The target is the flagellar protein FlhE from Halomonadaceae.

Target sequence: MLSWLLRGRLLLSPVLLTGCLLAGLTGNAQATPGSWSSQIPGLMVAMSDRASASQNATPPAAANNVESAQLGRIHWQFQYPPGALLNAWLCHPEQCVALTGMRGTTTALAGFAADAPLHFRFALRPGQRPVRVQGLQMIVNYQ

Starting binder sequence: DLKFKLLYGFFEAAKKVLSKDELFKAFQLLQTIMNMPKPTKKDLKDLKKARKQVLKKFKEKKSKMSKKEYKKARKQFLNAIDGMIKEVKKKLKQ

Folding the sequences together gives this model.
């Protein structure tokens, strides 16, 4: 006698879980802020009179509305051996900004096109051997 | 790191026979290719072309180097460029 088969549905409704997910979408603004990140291959910096360029970082396909957006704050970092003396820049097609240290933030590129490629440039200060720069990363905010 | 060792060996050897302009252009090309996760057959052809061109420069500069310097630099260059060609061939098979 199997009377419990007819009434065995005491589970919570999946509608409540779906409703919670939909309630998280309170805005449809066209200018919704976003961010993307990139890791760039390391490079050897070998010259002092010419800057070596990293590969470009470009927005991934998942970066929503980036083609109509403007750059905001950029978080950047890289690593090189202690005691090495480098000049470093972060470059957009419109301009480059000089960087100090091995990590930081900048708003100097704010307002430029957010879908344009970004890259690092490095030059040795005079009298140094080639230096390996690694761990090139950026987190790009756009709005 | 194999990529760094190969690029370093190329730079140190090729600077003895290339001008600053030639060295910068060659080095930037090689570093770009070595950093590609998926190089092409054209990239391999460009490496082989670079090998041939730099060997020609070694021949042209041979009389301006001591015998020991020439042999050491040429060997260092071949070890570097042939290592790069091997790595690119490996990536092409993947």
């Amino acid at each position: 006698m199997l009377s419990w088969l007819l009434r065995g549905r005491l589970l919570l409704s999946p509608v409540l879980l779906t409703g919670c997910l939909l309630a998280g979408l309170t805005g449809n603004a066209q200018a919704t802020p976003g961010s993307w990140s990139s890791q760039i291959p390391g490079l050897m910096v070998a010259m002092s009179d010419r800057a070596s360029a990293s590969q470009n970082a470009t927005p991934p396909a998942a970066a929503n509305n980036v083609e109509s957006a403007q750059l905001g704050r950029i978080h950047w970092q890289f690593q090189y051996p202690p005691g090495a003396l480098l000049n470093a820049w972060l470059c957009h097609p419109e301009q480059c900004v000089a960087l100090t240290g091995m990590r930081g933030t900048t708003t100097a590129l704010a307002g430029f096109a957010a879908d344009a490629p970004l890259h690092f440039r490095f030059a040795l200060r005079p009298g140094q051997r080639p230096v390996r720069v690694q761990g090139l990363q950026m987190i790009v905010n756009y709005q | 790191d194999l990529k760094f060792k190969l690029l370093y060996g190329f730079f140190e050897a090729a600077k003895k026979v290339l001008s600053k302009d030639e060295l910068f252009k060659a080095f930037q090309l090689l570093q770009t290719i070595m950093n590609m996760p998926k190089p092409t057959k054209k990239d391999l052809k460009d490496l082989k072309k670079a090998r041939k061109q730099v060997l020609k420069k070694f021949k042209e500069k041979k009389s301006k180097m001591s015998k020991k310097e020439y042999k050491k630099a040429r060997k260092q260059f071949l070890n570097a460029i042939d290592g790069m060609i091997k790595e690119v061939k490996k990536k092409l098979k993947q």

All structures and binding effects here are model predictions, and experiments might show something different.

The first candidate puts glutamate in place of the binder's Lys25, a second-helix residue with no lasting target contact. Will this let the binder engage the target more strongly? Yes, in the prediction. Glu25 makes no lasting contact either, but the binder's Asn35 gains a backbone hydrogen bond to the target's Gln55. The charge reversal may act indirectly, though the contacts do not show how. This candidate becomes the reference, the best design so far, on which further mutations are made.

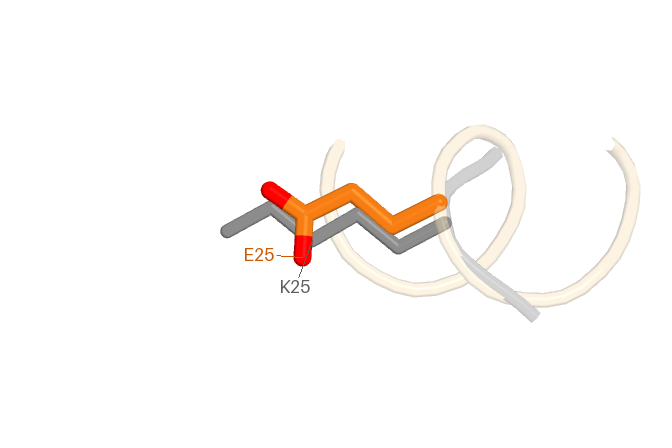
Glutamate in place of the binder's Lys25, with the old side chain gray and the new one orange; target residues, blue in these close-ups, are too distant to appear here. Here and below, any dashes link polar atoms that lie close in one sampled model; a bond that most other predictions lack is treated as absent in the text.

The binder's Gln28, in the second helix, hydrogen-bonds to the backbone of the target's Ala53. Is methionine in its place harmful or helpful? Very harmful, the prediction suggests, and the reference stays. The model cannot place this binder reliably. Methionine lacks the amide that made the bond, which probably removes an anchor on this target loop.

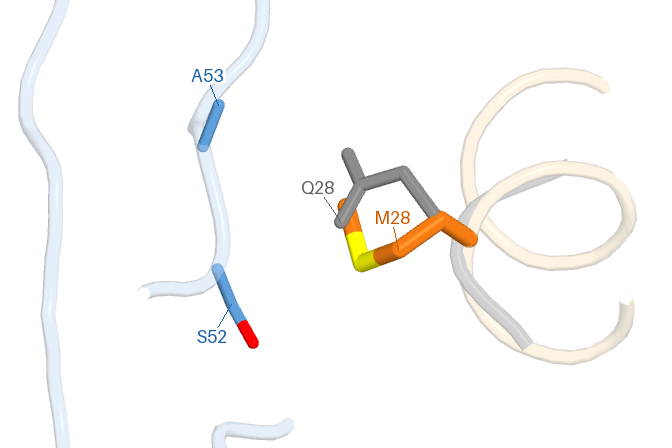
Methionine in place of the binder's Gln28, with the target's Ser52 and Ala53.

The binder's Leu7, in the first helix, only grazes the target's Met44. Would histidine here help or hurt the interaction? It is predicted to hurt badly and is dropped. No dependable arrangement of the complex emerges. So light a contact hardly explains the loss, though a polar ring may sit poorly beside methionine or disturb the binder's own packing.

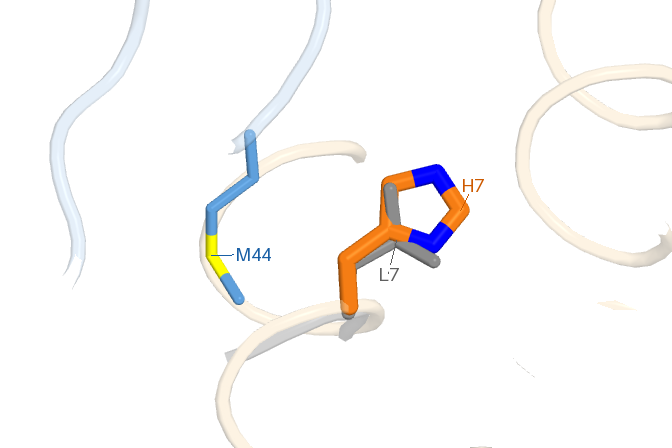
Histidine in place of the binder's Leu7, with the target's Met44.

The next candidate has glutamine in place of Asp1, leucine in place of Lys3 and proline in place of Phe24. In the reference, Asp1 forms a salt bridge with the target's Arg132, Lys3 brushes its Gly42, and Phe24 rests against its Met47 and Arg50. Which way does binding move? Sharply downward, as modelled, so the reference stands. The binder's position becomes uncertain. Proline could break the second helix and glutamine cannot form a salt bridge, but the mutations cannot be judged separately.

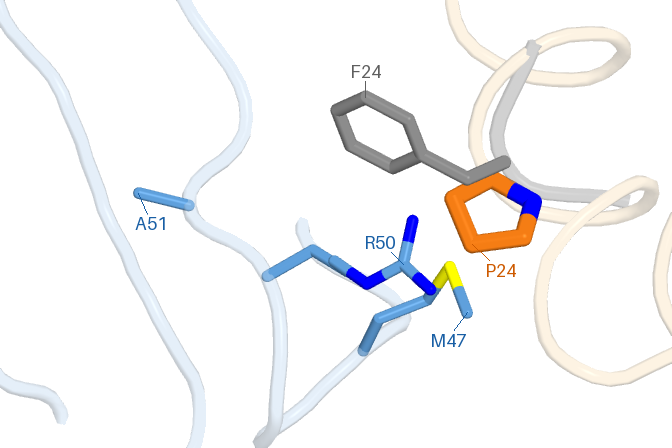
Proline in place of the binder's Phe24, overlaid on the reference pose, with the target's Met47, Arg50 and Ala51.

In the binder's first helix, Phe4 lies against the target's Gly42, Leu43, Met44 and Arg132, and Phe11 against its Ala46, Met47 and Pro130. Does tyrosine in place of Phe4, with lysine in place of Phe11, make a weaker binder? Yes, much weaker by prediction, and the pair is discarded. No trustworthy complex results. Tyrosine adds only a hydroxyl, whereas lysine brings charge to a nonpolar patch, making it the likelier, though unproven, cause.

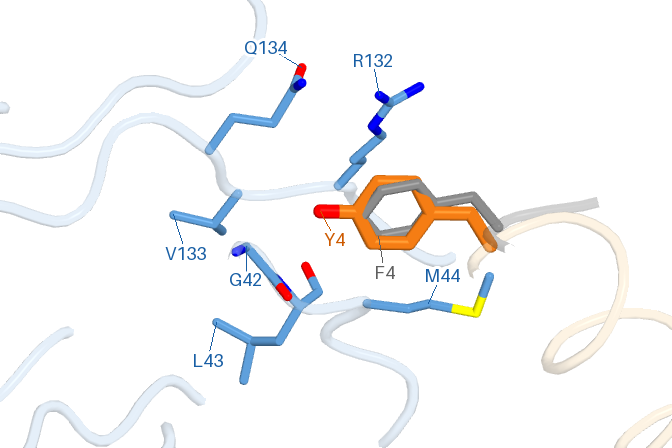
Tyrosine in place of the binder's Phe4, with the target's Gly42, Leu43, Met44 and Arg132.

Another candidate combines glutamate in place of Asp1, leucine in place of Phe11 and methionine in place of Phe24. These positions meet, respectively, the target's Arg132, its patch of Ala46, Met47 and Pro130, and its Met47 and Arg50. Is this harmful or helpful to the complex? Strongly harmful in the model, so nothing is kept. The docking is unresolved. Each mutation preserves charge or hydrophobicity, which suggests that shape matters too, perhaps that of the flat rings around the target's Met47.

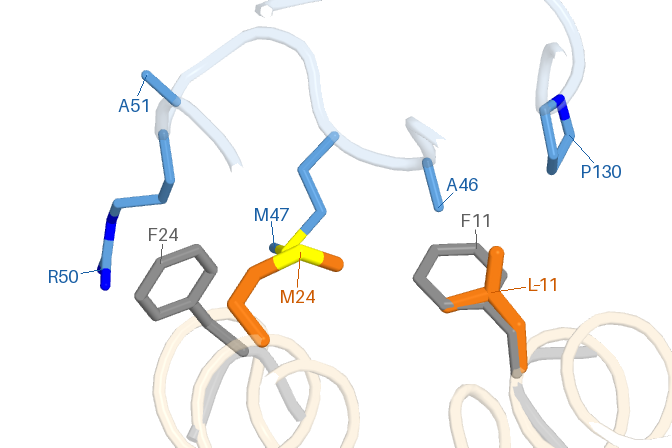
Leucine and methionine in place of the binder's Phe11 and Phe24, overlaid on the reference pose, with the target's Ala46, Met47, Arg50 and Pro130.

Now isoleucine stands in place of Phe4, glutamate in place of Lys20 and threonine in place of Asn35. Phe4 covers the target's Met44 and Arg132, and Lys20 skims its Met47, Asp49 and Arg50. Asn35 lies on the target's Pro41 and hydrogen-bonds to its Gly42 backbone and Gln55. Will the binder engage more strongly? No, far less strongly, the model predicts, and the reference holds. No clear binding mode is found. A lost ring, an acid near the target's Asp49 and a missing amide could each contribute.

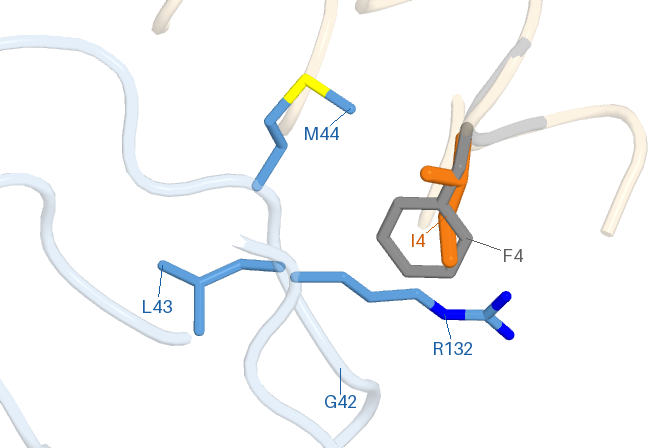
Isoleucine in place of the binder's Phe4, overlaid on the reference pose, with the target's Gly42, Leu43, Met44 and Arg132.

Along the binder's first helix, Tyr8 contacts the target's Met44 and Pro130, Phe11 covers its Ala46, Met47 and Pro130, and Glu12 just reaches that proline. Are isoleucine in place of Tyr8, tryptophan in place of Phe11 and glutamine in place of Glu12 harmful or helpful? Together they are predicted to be very harmful and are left behind. The model settles on no reliable fit. Isoleucine may leave a gap, or tryptophan may crowd the patch.

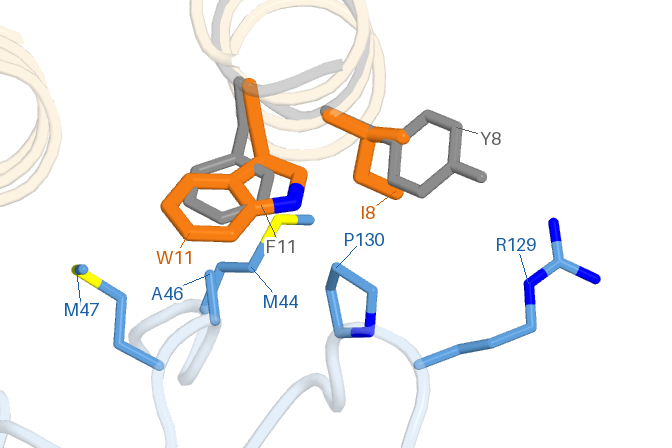
Isoleucine and tryptophan in place of the binder's Tyr8 and Phe11, overlaid on the reference pose, with the target's Met44, Ala46, Met47 and Pro130.

The binder's Phe4 sits against the target's Met44 and Arg132, while Leu7 and Glu12 lightly touch the target's Met44 and Pro130, respectively. Would arginine in place of Phe4, phenylalanine in place of Leu7 and valine in place of Glu12 help or hurt? They hurt greatly in the prediction, leaving the reference unchanged. The binder has no well-defined placement. Repulsion between the new arginine and the target's Arg132 is plausible, though the other mutations may share responsibility.

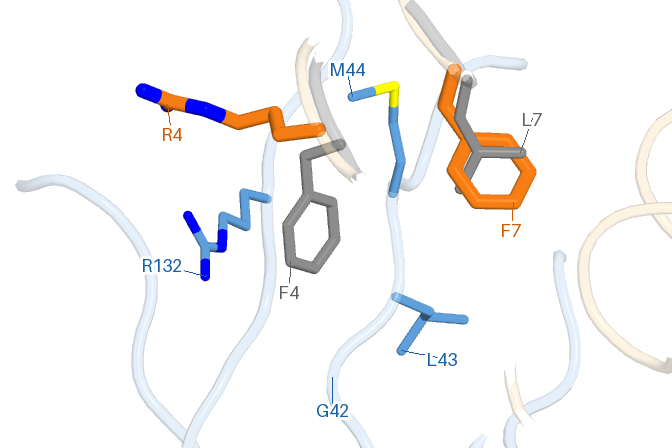
Arginine and phenylalanine in place of the binder's Phe4 and Leu7, overlaid on the reference pose, with the target's Gly42, Leu43, Met44 and Arg132.

The binder's Tyr8 spans the target's Met44 and Pro130. With aspartate in its place, which way does binding change? Predicted binding falls steeply, and tyrosine is retained. The complex cannot be modelled with confidence. A short, charged side chain probably cannot cover these nonpolar residues as a broad ring does.

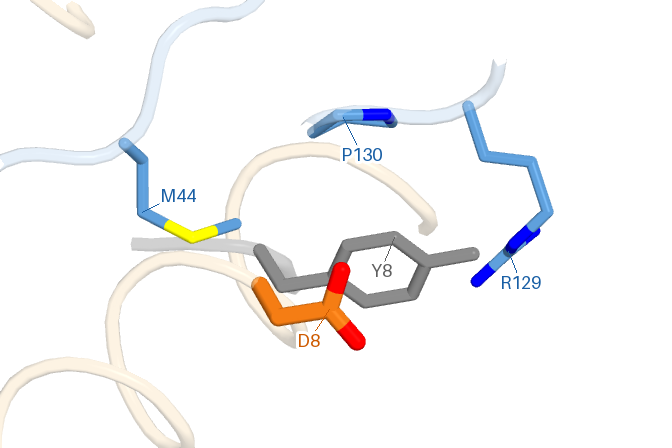
Aspartate in place of the binder's Tyr8, with the target's Met44, Arg129 and Pro130.

Does glutamate in place of the binder's Phe4, which touches the target's Gly42, Leu43, Met44 and Arg132, make a weaker binder? Yes, it is expected to be far weaker and is not adopted. No convincing pose appears. An acid could in principle pair with arginine, but the ring's coverage of the target's Met44 and its neighbors seems to matter more.

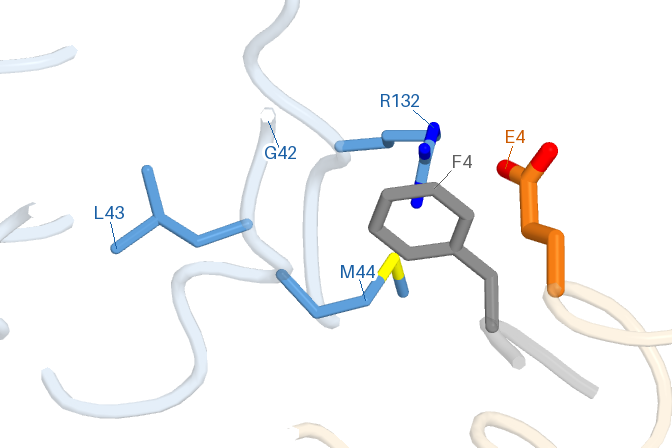
Glutamate in place of the binder's Phe4, with the target's Gly42, Leu43, Met44 and Arg132.

At the binder's tip, Asp1 lies against the target's Arg132 and pairs with its charge. Is tyrosine in its place harmful or helpful to the complex? Severely harmful, as computed, so aspartate remains. Tyr1 scarcely reaches the arginine, and the binder's Phe11 leaves the target's Pro130. The binder's Glu25, Asp43 and Lys49 pick up the target's Leu6, Arg9 and Trp4, respectively. These contacts near the target's N-terminus apparently do not make up for losses at the main site.

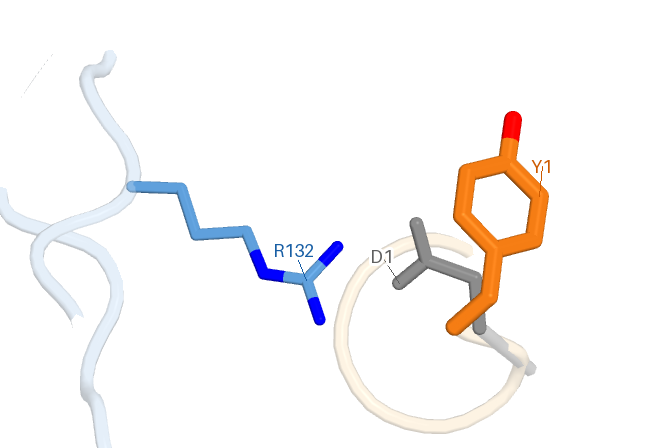
Tyrosine in place of the binder's Asp1, with the old binder overlaid on the new pose and the target's Arg132 shown.

Will proline in place of the binder's Asp1, the salt-bridge partner of the target's Arg132, strengthen engagement? No, predicted binding is weaker, and the reference is kept. Pro1 still rests on the arginine but carries no negative charge. Keeping that contact may explain why the loss is smaller than with tyrosine.

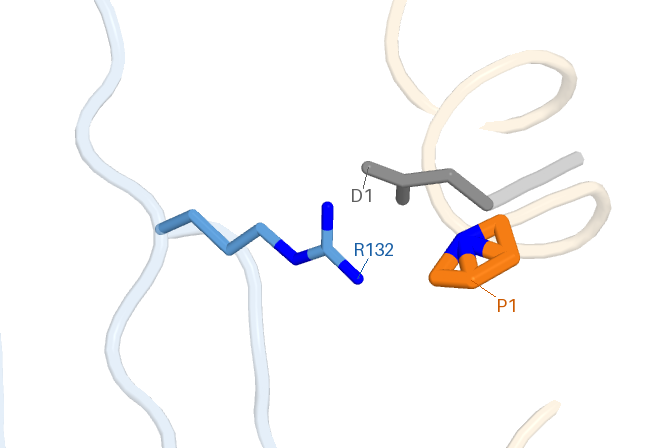
Proline in place of the binder's Asp1, with the target's Arg132.

The binder's Phe24 lies on the target's Met47 and Arg50, while Lys49, in its third helix, has no persistent target contact. Is histidine in place of Phe24, with glutamate in place of Lys49, harmful or helpful? Helpful, according to the model, and this becomes the reference. His24 keeps the same partners, and Glu49 stays clear of the target. The binder's Leu7 and Gln28 settle against the target's Met44 and Ala53, while its Phe11 loses the target's Pro130 and its Asn35 loses the bond to the target's Gln55. A flat but more polar ring may suit a site shared by methionine and arginine, although either mutation could account for the gain.

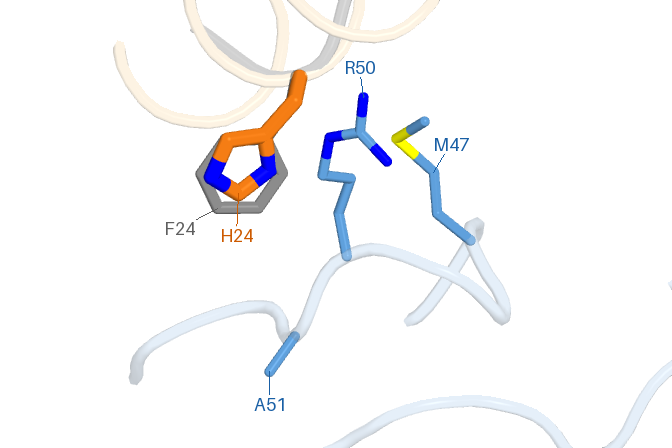
Histidine in place of the binder's Phe24, with the old binder overlaid on the new pose and the target's Met47, Arg50 and Ala51 shown.

In this reference, the binder's Asp1 only brushes the target's Arg132. Would arginine in its place help or hurt? The prediction is that it hurts severely, and it is set aside. The binder's location is left in doubt. Like charges probably repel here even when direct contact is light.

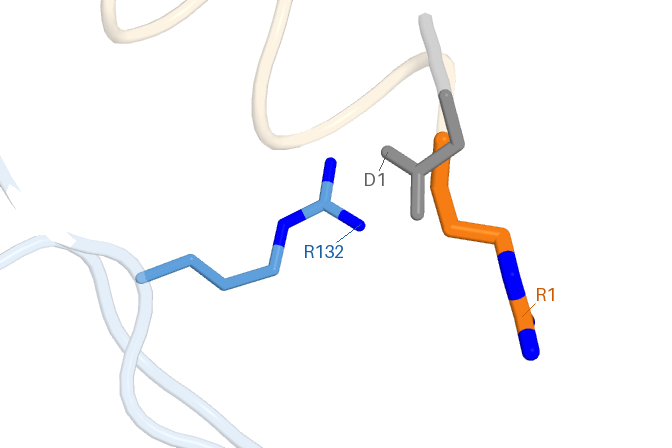
Arginine in place of the binder's Asp1, with the target's Arg132.

The next candidate has isoleucine in place of Phe11, glutamate in place of Lys20 and tyrosine in place of Glu49. Phe11 covers the target's Ala46 and Met47, Lys20 forms a salt bridge with its Asp49, and the binder's Glu49 has no regular partner. In which direction does binding go? Far downward in the model, so the reference stays. Ile11 retains only the target's Ala46, and Glu20 sits near the like charge of its Asp49. Tyr49 hydrogen-bonds to the target's Trp4 backbone and Arg7 and leans on its Leu5, while the binder's Leu18, Glu22 and Glu25 also meet that N-terminal stretch. Reduced packing and repulsion probably outweigh these additions.

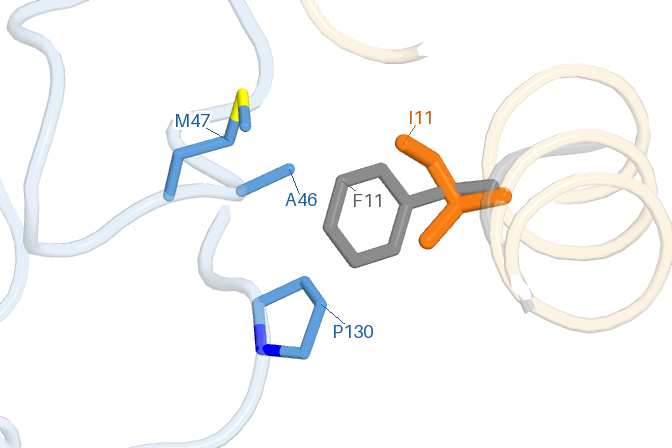
Isoleucine in place of the binder's Phe11, with the target's Ala46, Met47 and Pro130.

Lys64 sits in a binder loop and makes no sustained target contact. Does glutamine in its place make a weaker binder? No, predicted binding is about the same, and the mutation is not carried forward. Gln64 is equally uninvolved, so this position probably matters little to the interface.

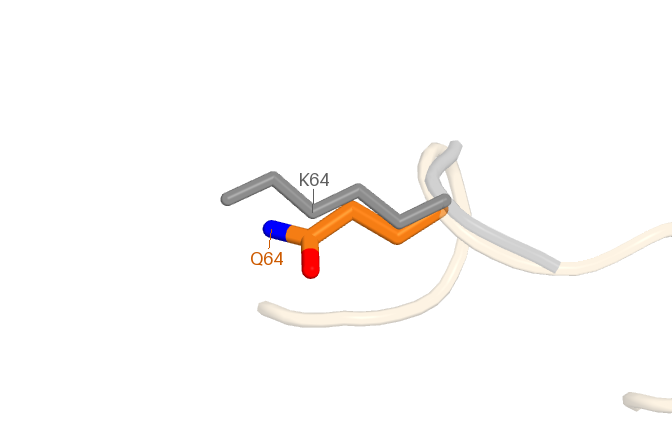
Glutamine in place of the binder's Lys64, with no target residue near enough to draw.

The binder's Asp1 grazes the target's Arg132, and Phe27, in its second helix, presses on the target's Met44 and Ala46. Is tryptophan in place of Asp1, with asparagine in place of Phe27, harmful or helpful to the complex? Harmful, by prediction, and neither is kept. Trp1 also grazes the arginine, while Asn27 only skims the target's Met44 and Ser52. The binder's Phe11 gains the target's Met44 and Pro130, but its Gln28 no longer packs against the target's Ala53, and its Asn35 loses the bond to the target's Gly42. Losing the ring may loosen the second helix, though losing the acid could also contribute.

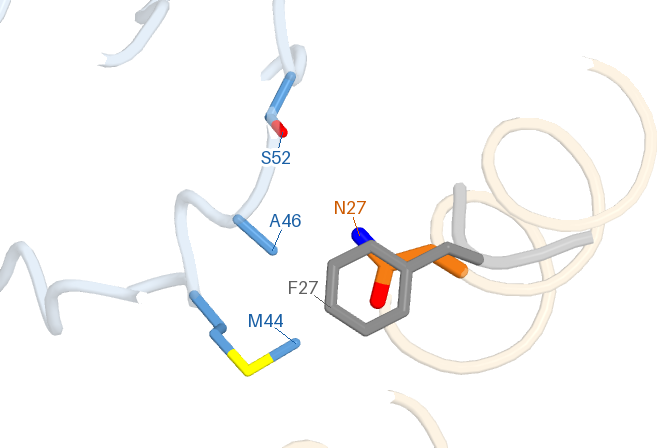
Asparagine in place of the binder's Phe27, with the target's Met44, Ala46 and Ser52.

Another candidate carries tyrosine in place of Phe4 and glutamate in place of both Gln28 and Gln53. Phe4 rests on the target's Met44 and Arg132, Gln28 lies against its Ala53 and bonds to that backbone, and the third helix's Gln53 brushes the target's Leu5. Will the binder engage more strongly? Yes, the model predicts so, and this becomes the reference. Tyr4 keeps the same partners, Glu28 retains the backbone bond while adding packing and a hydrogen bond with the target's Ser52, and Glu53 has no steady contact. The binder's Asn35 regains its bond to the target's Gln55, while its Leu7 eases off the target's Met44. The serine bond may help, but no mutation is isolated. That tyrosine is tolerated here strengthens the suspicion that Lys11 caused the earlier loss.

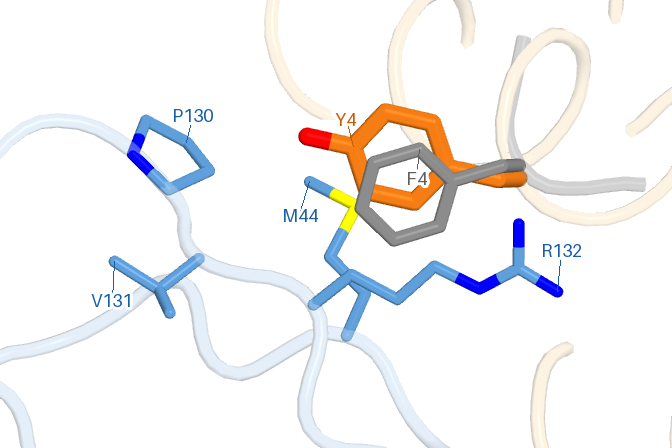
Tyrosine in place of the binder's Phe4, with the target's Met44, Pro130, Val131 and Arg132.

This last candidate is the best overall, with a confidently modelled interface and far better predicted binding than the start. It carries Tyr4, His24, Glu25, Glu28, Glu49 and Glu53.

Final binder sequence: DLKYKLLYGFFEAAKKVLSKDELHEAFELLQTIMNMPKPTKKDLKDLKEARKEVLKKFKEKKSKMSKKEYKKARKQFLNAIDGMIKEVKKKLKQ

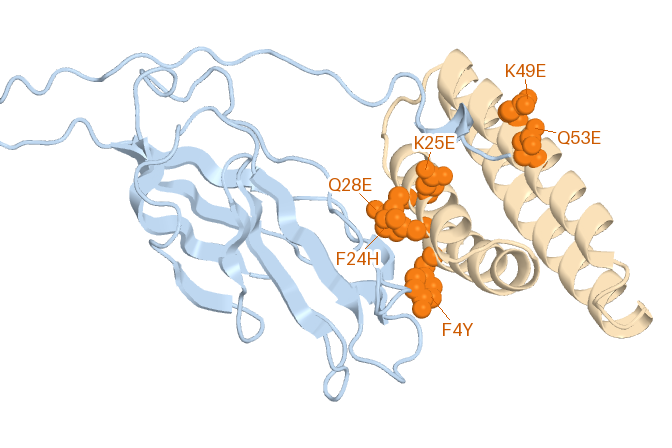
The final complex, with the target pale blue, the binder pale orange and side chains that differ from the start as orange spheres.

The predictions favor aromatic rings at binder positions 4, 8, 11 and 27, covering the target's Met44, Ala46, Met47 and Pro130. Phenylalanine or tyrosine fits position 4, and phenylalanine or histidine fits position 24, against the target's Met47 and Arg50. Around this core, they favor complementary charges: the binder's Asp1, Lys20 and Asp21 facing the target's Arg132, Asp49 and Arg50, respectively. Polar side chains complete the modelled interface. Glutamate or glutamine at position 28 meets the target's loop at Ser52 and Ala53, while the binder's Gln31 bonds to the target's Met44 backbone, and its Lys3 and Asn35 to the target's Gly42 backbone.

The predictions disfavor charged or smaller replacements for the core rings, histidine at position 7, methionine at position 28, loss of Asp1, and like charges facing the target's Arg132 or Asp49, though several of these were tried only in combination. Extra contacts with the target's N-terminus are not predicted to compensate for a weakened main interface.